Side-chain replacements in a minibinder against a polyketide cyclase

The binder covers a surface of the target made up of a short, leucine-rich helical segment, a group of strand residues and the loops beside them. The target is a polyketide cyclase from the Terrabacteria group, and the binder is a 74-residue minibinder that meets it mainly through two helices. All structures and binding outcomes described here are computed, and none has been tested by experiment.

Target sequence: MPSASRTISIDRPVEEVFAFFTTPSNDPKWRPHVKEINALGPPATGSRIHQVVQGPGGRGIPADIQVTAYEPPNRYAFKAIAGPVRPEGEFRMTAAGETTEVTLSLNADLGGLKKLALSRSVQKAMEGEVGGLDAAKRLLEGH

Starting binder sequence: PDWGLEKYTDKELENIIAGVPGMAAIYEEDRRLLKGSKYAKDMDKVAKDALELYLEIADAAKKQLAKQRREGKN

Folding the sequences together gives this model.
């Protein structure tokens, strides 16, 4: 079962950090493999977001998501509703004084044919995604 | 590549083999999502290459299943 998680501390208030990660137009700034991304509704549970991400050979594949939890300023969760792999993801954000602890977690339940064909590449992609938090930290902190 | 198919049960191998049509359906839906976009040709190539891999795995699973049935894995 592919999964990845990363926790970092960002020297910004939790409301600012939450707004950054829940505004899809910010994603290309810290996710280098997002080719396009558009919100299809307001920031709320049930809303959909269109995206095309980099797949095999640098080619674009659809990876639309649906928001499964929107709980400002602490929790934002989503699931993929397009693409060959349907990961689930979650941001948890906790204020620690004037800083924010952010955890991004991703997982996918792959079985049968998908498990054999895709597990290694999915695991690697998930590790890259949670690693992108470092770039988001630099942006939010003004580096 | 070694997918470790010898450690699967007959039922698990059958499920792997049966999974190809479902994957083809996923790629057809993905094509519809990107129809008319600049990524439509990308999706055609991705789908073709992926389906070739899935058929290769399914063929290997068929061979392993036949071997297990001949050998009475019980």
């Amino acid at each position: 079962m592919p999964s990845a998680s990363r926790t970092i501390s960002i020297d910004r208030p939790v409301e600012e950090v939450f707004a950054f990660f829940t505004t899809p137009s910010n994603d290309p700034k810290w996710r280098p493999h997002v080719k396009e991304i558009n919100a299809l509704g307001p920031p709320a549970t049930g809303s959909r977001i269109h995206q095309v991400v980099q797949g095999p050979g640098g080619r674009g594949i659809p990876a639309d998501i649906q928001v499964t939890a929107y709980e400002p300023p602490n929790r934002y969760a989503f699931k993929a509703i397009a693409g060959p792999v349907r990961p689930e993801g979650e941001f948890r954000m906790t204020a620690a004084g004037e800083t924010t602890e952010v955890t991004l977690s991703l997982n996918a339940d792959l079985g049968g044919l998908k498990k054999l064909a895709l597990s290694r590449s999915v695991q690697k992609a998930m590790e890259g995604e949670v690693g992108g938090l470092d770039a988001a930290k630099r942006l939010l902190e003004g580096h | 590549p070694d997918w470790g198919l010898e450690k699967y049960t007959d039922k698990e191998l059958e499920n792997i083999i049966a999974g190809v049509p479902g994957m083809a359906a996923i790629y057809e839906e993905d094509r519809r999502l990107l129809k008319g976009s600049k990524y439509a040709k990308d999706m055609d190539k991705v789908a073709k290459d992926a389906l070739e891999l899935y058929l290769e795995i399914a063929d290997a699973a068929k061979k392993q299943l036949a071997k297990q049935r001949r050998e009475g894995k019980n």

In the starting model, the binder's first helix runs from target Leu113 past target Pro84 to target Pro62. Its second helix returns from the strands around target Arg59 to target Ala117, while its N-terminal loop rests against target Leu116. Each round makes one replacement in the binder and compares the result with the baseline, the best design up to that point.

Round 1 makes G19F in the first helix, where binder Gly19 only grazes target Leu113. The binder is now predicted to bind far less readily, and the baseline stands. The variant cannot be placed reliably on the target, so its contacts are unknown. A rigid aromatic ring may be too bulky to sit so near the target's helical segment.

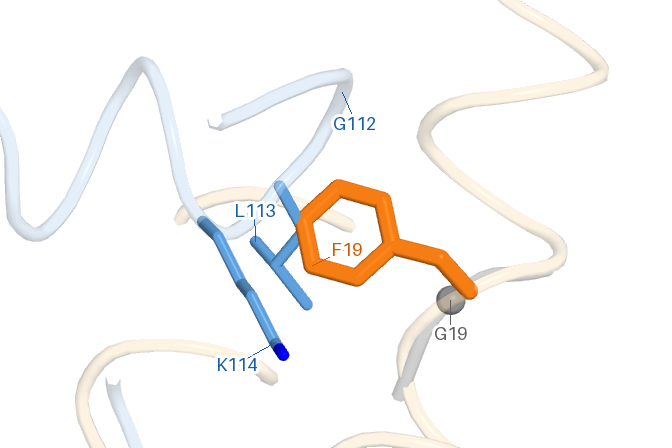
G19F, laid onto the earlier design's pose, with the old residue in gray, the new side chain in orange and target Gly112, Leu113 and Lys114 in blue. In every panel, a dashed line is a polar contact in that particular model; the text follows the consensus of the predictions, so the two can differ.

Round 2 makes L34W farther along the first helix, where binder Leu34 lies against target Ile61 and Pro62. The variant is a far weaker predicted binder than the baseline and is set aside. The tryptophan keeps target Pro62 and reaches target His50 and Asp64 but gives up target Ile61. Binder Leu33 also leaves target Pro62, and binder Val46 leaves target Pro56, suggesting that the large indole disturbs how both helices sit on the strands.

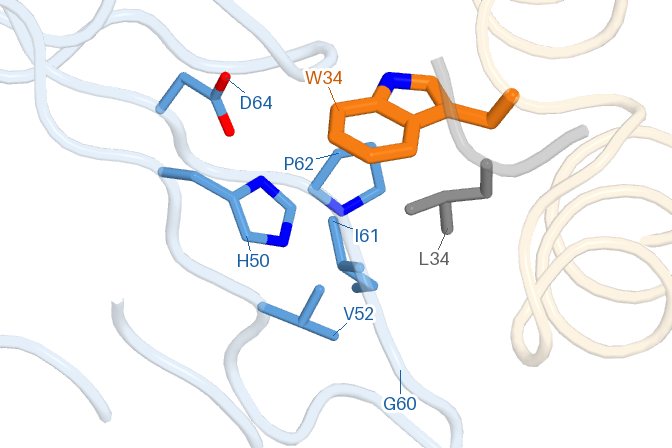
L34W with target His50, Ile61, Pro62 and Asp64.

Round 3 makes G19E, replacing the binder glycine that lightly touches target Leu113. With this replacement in place, predicted binding is stronger, and the variant becomes the baseline. Binder Glu19 lies against target Gly112 and Leu113 and hydrogen-bonds to the backbone of the latter. Binder Ile16 shifts from target Leu116 to Leu113, and binder Ile26 gains target Gly83. Backbone amides at the start of a helix often lack partners, so a carboxylate that caps them is a plausible source of the gain.

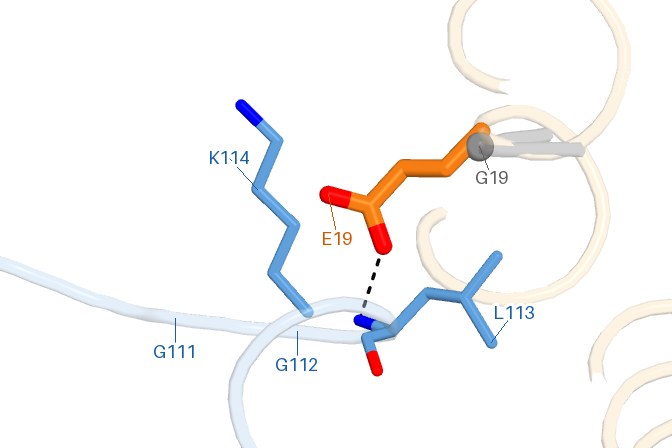
G19E with target Gly111, Gly112, Leu113 and Lys114.

Round 4 makes M23Y one turn along the helix, where binder Met23 currently touches target Pro84 and Lys114. For modelled binding the replacement is harmful, and it is dropped. The tyrosine contacts target Leu113 and Lys114, while binder Ile26 loses target Gly83 and Pro84. Binder Trp3 and Asp30 gain some packing, but the stiff ring probably holds the middle of the helix away from the target loop.

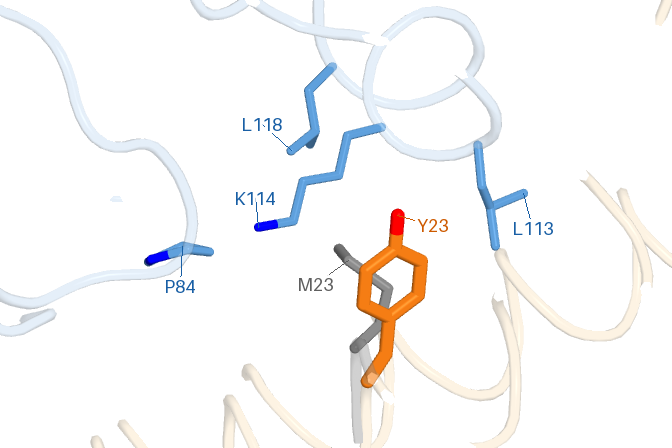
M23Y with target Pro84, Leu113, Lys114 and Leu118.

Round 5 makes Y8Q in the N-terminal loop, where binder Tyr8 now only brushes target Leu116. The binder is predicted to bind about as tightly, and the baseline is unchanged. The glutamine makes similarly faint contact, while target Leu116 gains binder Ile16 as a partner and loses binder Ile57. The aromatic ring seems to contribute little in this design.

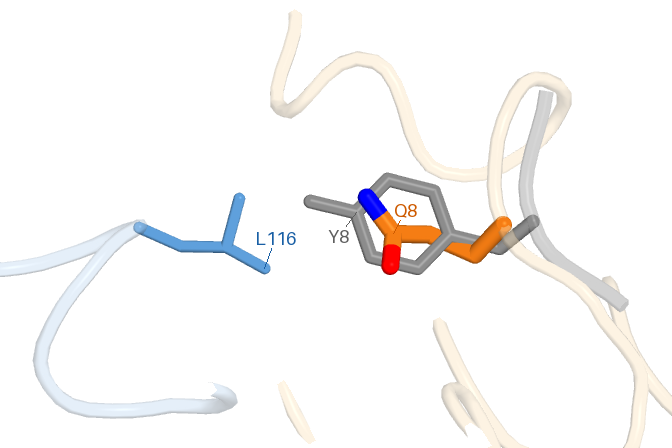
Y8Q with target Leu116.

Round 6 makes E19W, replacing the binder glutamate that touches target Gly112 and Leu113 and bonds to the backbone there. After this replacement, the expected affinity is far lower, so the glutamate stays. No dependable bound arrangement emerges. Together with the phenylalanine result, this suggests that the site poorly accommodates large rings, which also cannot accept hydrogen bonds as a carboxylate does.

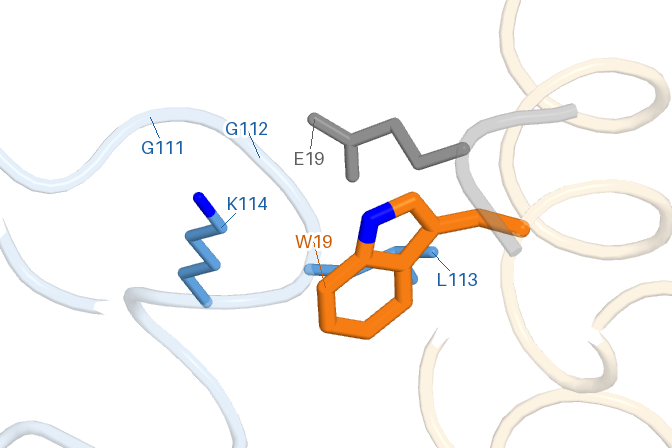
E19W with target Gly111, Gly112, Leu113 and Lys114.

Round 7 makes D30R in the first helix, where binder Asp30 touches target Pro62 and hydrogen-bonds to the backbone of target Gly83. The binder is predicted to bind much as before, and the replacement is not kept. The arginine loses the hydrogen bond but stretches across target Ile61, Pro62, Gly83 and Pro84. Packing by its long side chain may offset the lost bond, despite the reversal of charge.

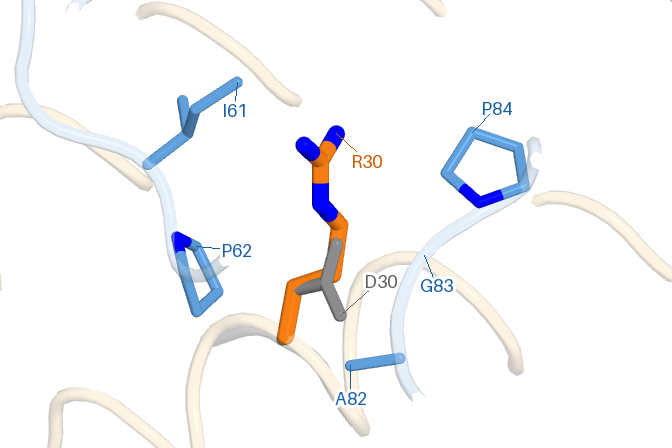
D30R with target Ile61, Pro62, Gly83 and Pro84.

Round 8 makes M23A, shortening the binder side chain that lies against target Pro84 and Lys114. The variant is a stronger predicted binder and becomes the baseline. The alanine scarcely reaches target Leu113 and Lys114, but binder Glu19 gains contact with target Gly111 and a hydrogen bond to the backbone of target Gly112. Binder Trp3 regains target Leu116, although binder Ile26, Asp42 and Met43 lose some packing. A small residue here probably lets the glutamate settle more fully against the target helix.

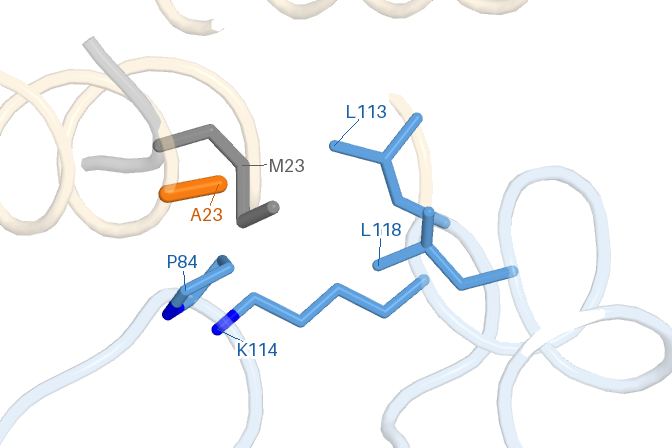
M23A with target Pro84, Leu113, Lys114 and Leu118.

Round 9 makes Y54W in the second helix, where binder Tyr54 rests on target Leu113 and Ala117. With tryptophan in place, computed binding is far weaker than for the baseline, which is retained. The new ring keeps both partners and adds target Leu118, but binder Leu53 loses target Ala117 and binder Ile57 loses target Leu116. The wider ring may prop its neighbours off the target helix.

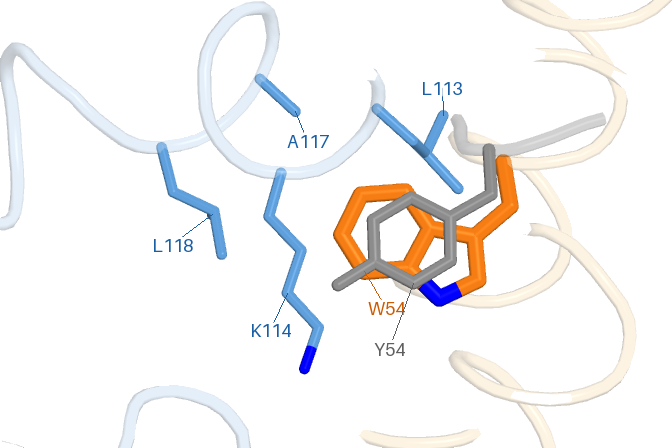
Y54W with target Leu113, Lys114, Ala117 and Leu118.

Round 10 makes Y27L in the first helix, where binder Tyr27 sits against target Pro84. For predicted binding the replacement is beneficial, and it joins the baseline. The leucine still touches target Pro84, while binder Asp42 recovers its packing against target Gly60 and binder Met43 recovers target Pro62. The smaller hydrophobic side chain seems to cover the proline while letting the second helix sit closer to the strands.

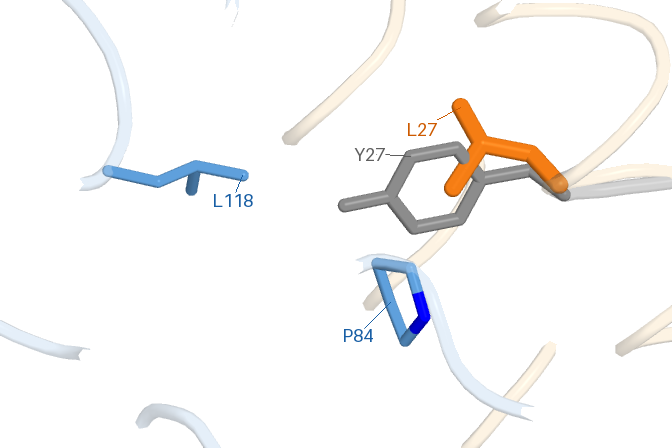
Y27L with target Pro84 and Leu118.

Round 11 makes I16T early in the first helix, where binder Ile16 contacts target Gly112 and Leu113. In the model the binder appears to bind less tightly, and the isoleucine stays. The threonine keeps target Leu113 but no longer reaches target Gly112. It is branched like isoleucine but shorter and more polar, and so probably covers this nonpolar patch less well.

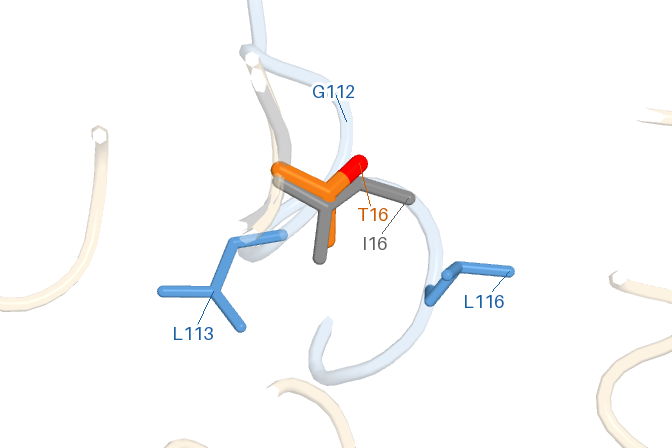
I16T with target Gly112, Leu113 and Leu116.

Round 12 makes I16L, exchanging the binder isoleucine on target Gly112 and Leu113 for its isomer. After this replacement, the predicted affinity is lower, and the baseline stands. The leucine keeps both contacts and adds target Leu116, but binder Glu19 loses a hydrogen bond that it makes to the backbone of target Lys114 in the baseline. Shape seems to matter as well as hydrophobicity, perhaps because different branching shifts the nearby glutamate.

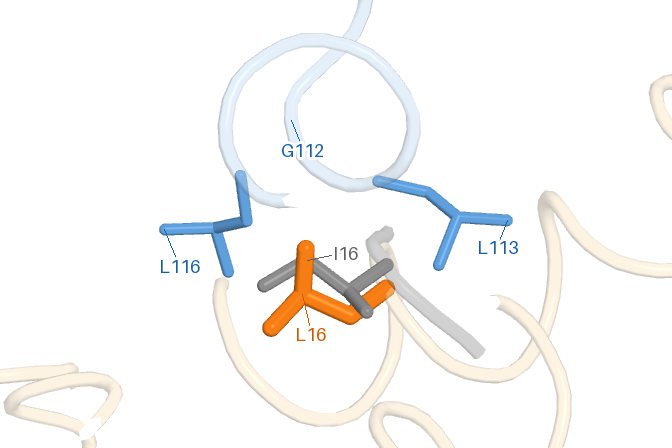
I16L with target Gly112, Leu113 and Leu116.

Round 13 makes L53N in the second helix, where binder Leu53 touches target Ala117. The binder is expected to bind about as readily as before, and the leucine is retained. The asparagine only skims target Ala117, and no other contacts change. This contact is probably peripheral, since a smaller, polar residue serves about as well.

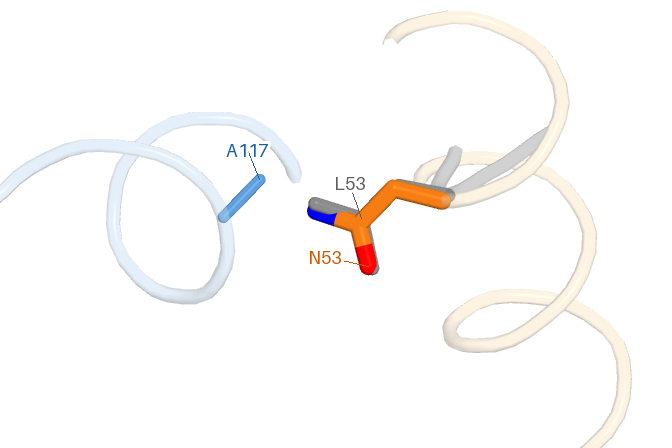
L53N with target Ala117.

Round 14 makes W3Y in the N-terminal loop, where binder Trp3 leans on target Leu116. The variant is comparable to the baseline in predicted binding and is not carried forward. The tyrosine makes only marginal contact with target Leu116. As with binder position 8, close packing from this loop appears to add little.

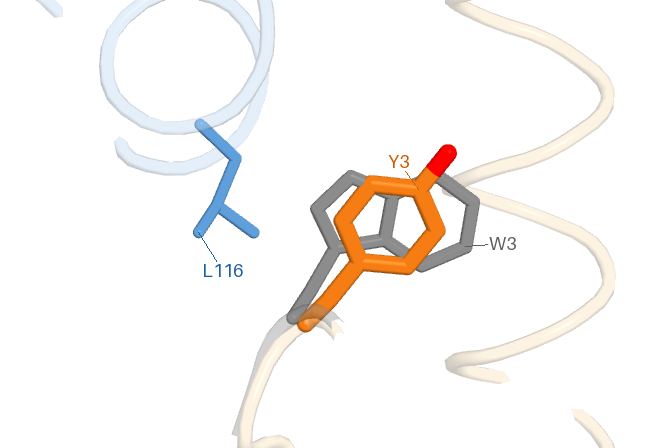
W3Y with target Leu116.

Round 15 makes D30F. In the current baseline, binder Asp30 touches target Pro62 and Gly83, bonds to the backbone of that glycine and forms a salt bridge with target Arg86. For computed binding the replacement is very harmful, and it is discarded. The phenylalanine finds no stable contact with the target. Binder Tyr8 loses target Leu116, and binder Glu19 loses both target Gly111 and its bond to the backbone of target Lys114. Arginine was tolerated here on an earlier baseline, so the difficulty may be a rigid, nonpolar ring that can neither make polar contacts nor bend along the surface.

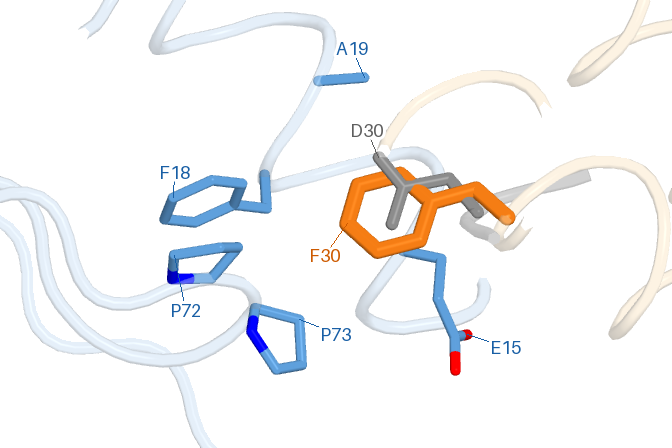
D30F, with the old binder laid onto the new pose and target Glu15, Phe18, Ala19, Pro72 and Pro73 drawn.

Round 16 makes A23Q, where binder Ala23 just reaches target Leu113 and Lys114. With glutamine, the binder is predicted to bind less tightly, and the alanine stays. The glutamine packs against both residues, and binder Tyr54 gains target Lys114. However, binder Glu19 loses its bond to that lysine's backbone, binder Ile26 leaves target Pro84, and binder Glu29 loses a salt bridge with target Arg86. As with methionine and tyrosine, a larger side chain here seems to make its contacts at its neighbours' expense.

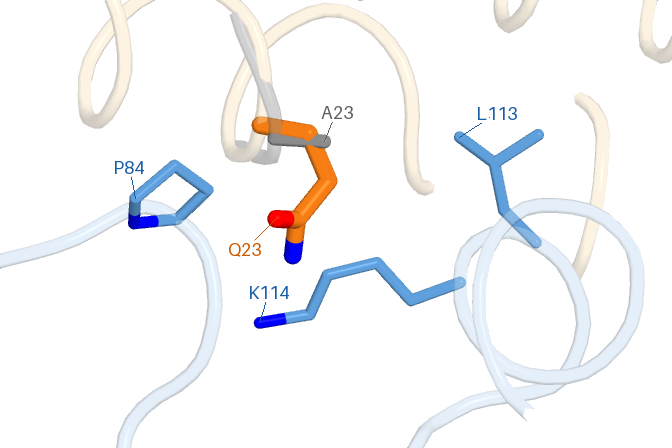
A23Q with target Pro84, Leu113 and Lys114.

Round 17 makes I26Q in the first helix, where binder Ile26 rests against target Pro84. With glutamine in place, modelled binding is about the same, and the baseline is kept. The new side chain leaves the proline, lies against target Arg86 and hydrogen-bonds to target Lys114. These interactions appear to make up for the lost nonpolar contact.

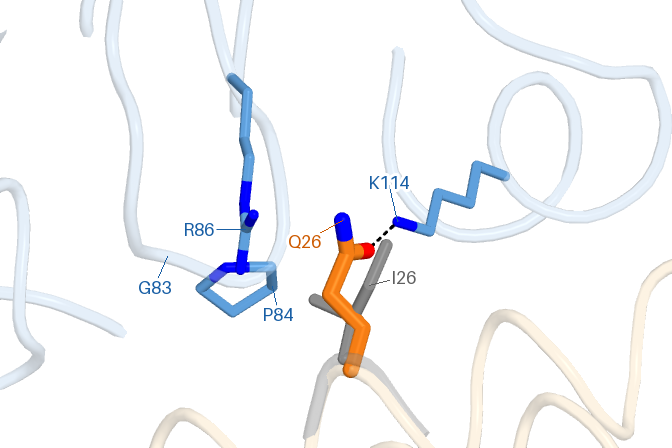
I26Q with target Gly83, Pro84, Arg86 and Lys114.

Round 18 makes I16W, again replacing the binder isoleucine that touches target Gly112 and Leu113. The replacement is predicted to harm binding and is not adopted. The tryptophan keeps target Gly112 but trades target Leu113 for Leu116, which binder Tyr8 no longer reaches. Binder Glu19 loses target Gly111 and its bond to the backbone of target Gly112. The added bulk probably unsettles the glutamate, consistent with a site that suits the size and shape of isoleucine.

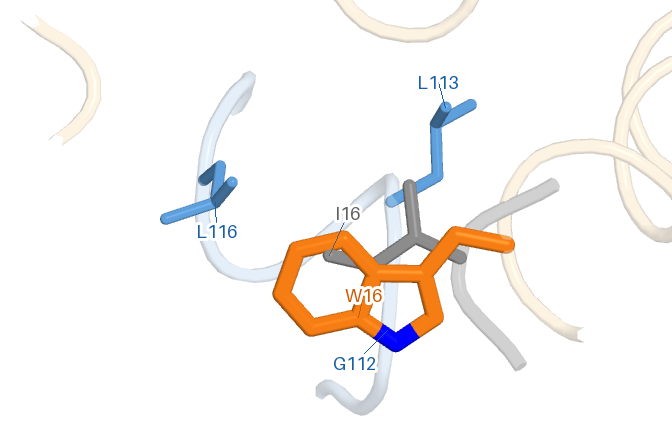
I16W with target Gly112, Leu113 and Leu116.

The best design of the series carries G19E, M23A and Y27L. It is predicted to bind far better than the starting design, and its interface is modelled with confidence.

Final binder sequence: PDWGLEKYTDKELENIIAEVPGAAAILEEDRRLLKGSKYAKDMDKVAKDALELYLEIADAAKKQLAKQRREGKN

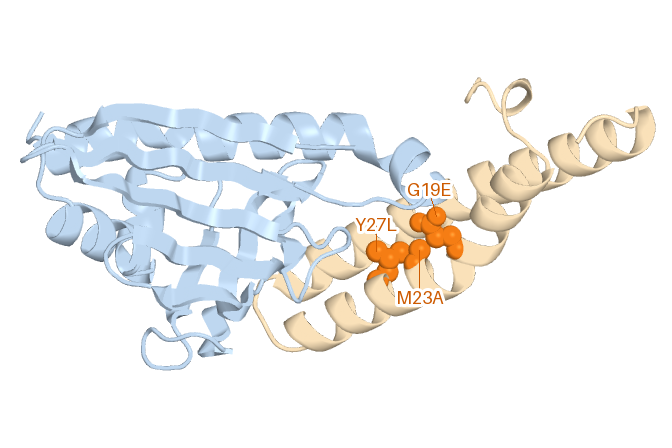
The whole final complex, with the target in pale blue, the binder in pale orange and the side chains from G19E, M23A and Y27L as orange spheres.

At the target's helical segment, the predictions favor a binder that pairs with the exposed backbone and packs closely around it. Glutamate at binder position 19 bonds to the backbone of target Gly112, Leu113 and Lys114. It is best flanked, among the residues tried, by isoleucine at position 16 and a small alanine at position 23. From the second helix, binder Tyr54 and Ile57 supply nonpolar surface against target Leu113 and Ala117.

At the target's loop and strands, the predictions favor leucine at binder position 27 against target Pro84, and leucine at binder position 34 against target Ile61 and Pro62. Binder position 30 suits aspartate, which engages target Gly83 and Arg86, although arginine did about as well when tried. Binder Tyr39, Asp42, Met43, Lys45 and Val46 also cover the strands, but their preferences are untested. Binder positions 3, 8, 26 and 53 each tolerate the one alternative examined.

The predictions argue against large aromatic rings at binder positions 16, 19, 23, 30 and 34, and against tryptophan at position 54. Several of the poorer variants gain contacts at the replaced residue while losing them nearby, so the favored side chain is one that fits its own site and leaves the neighbouring packing and backbone hydrogen bonds intact.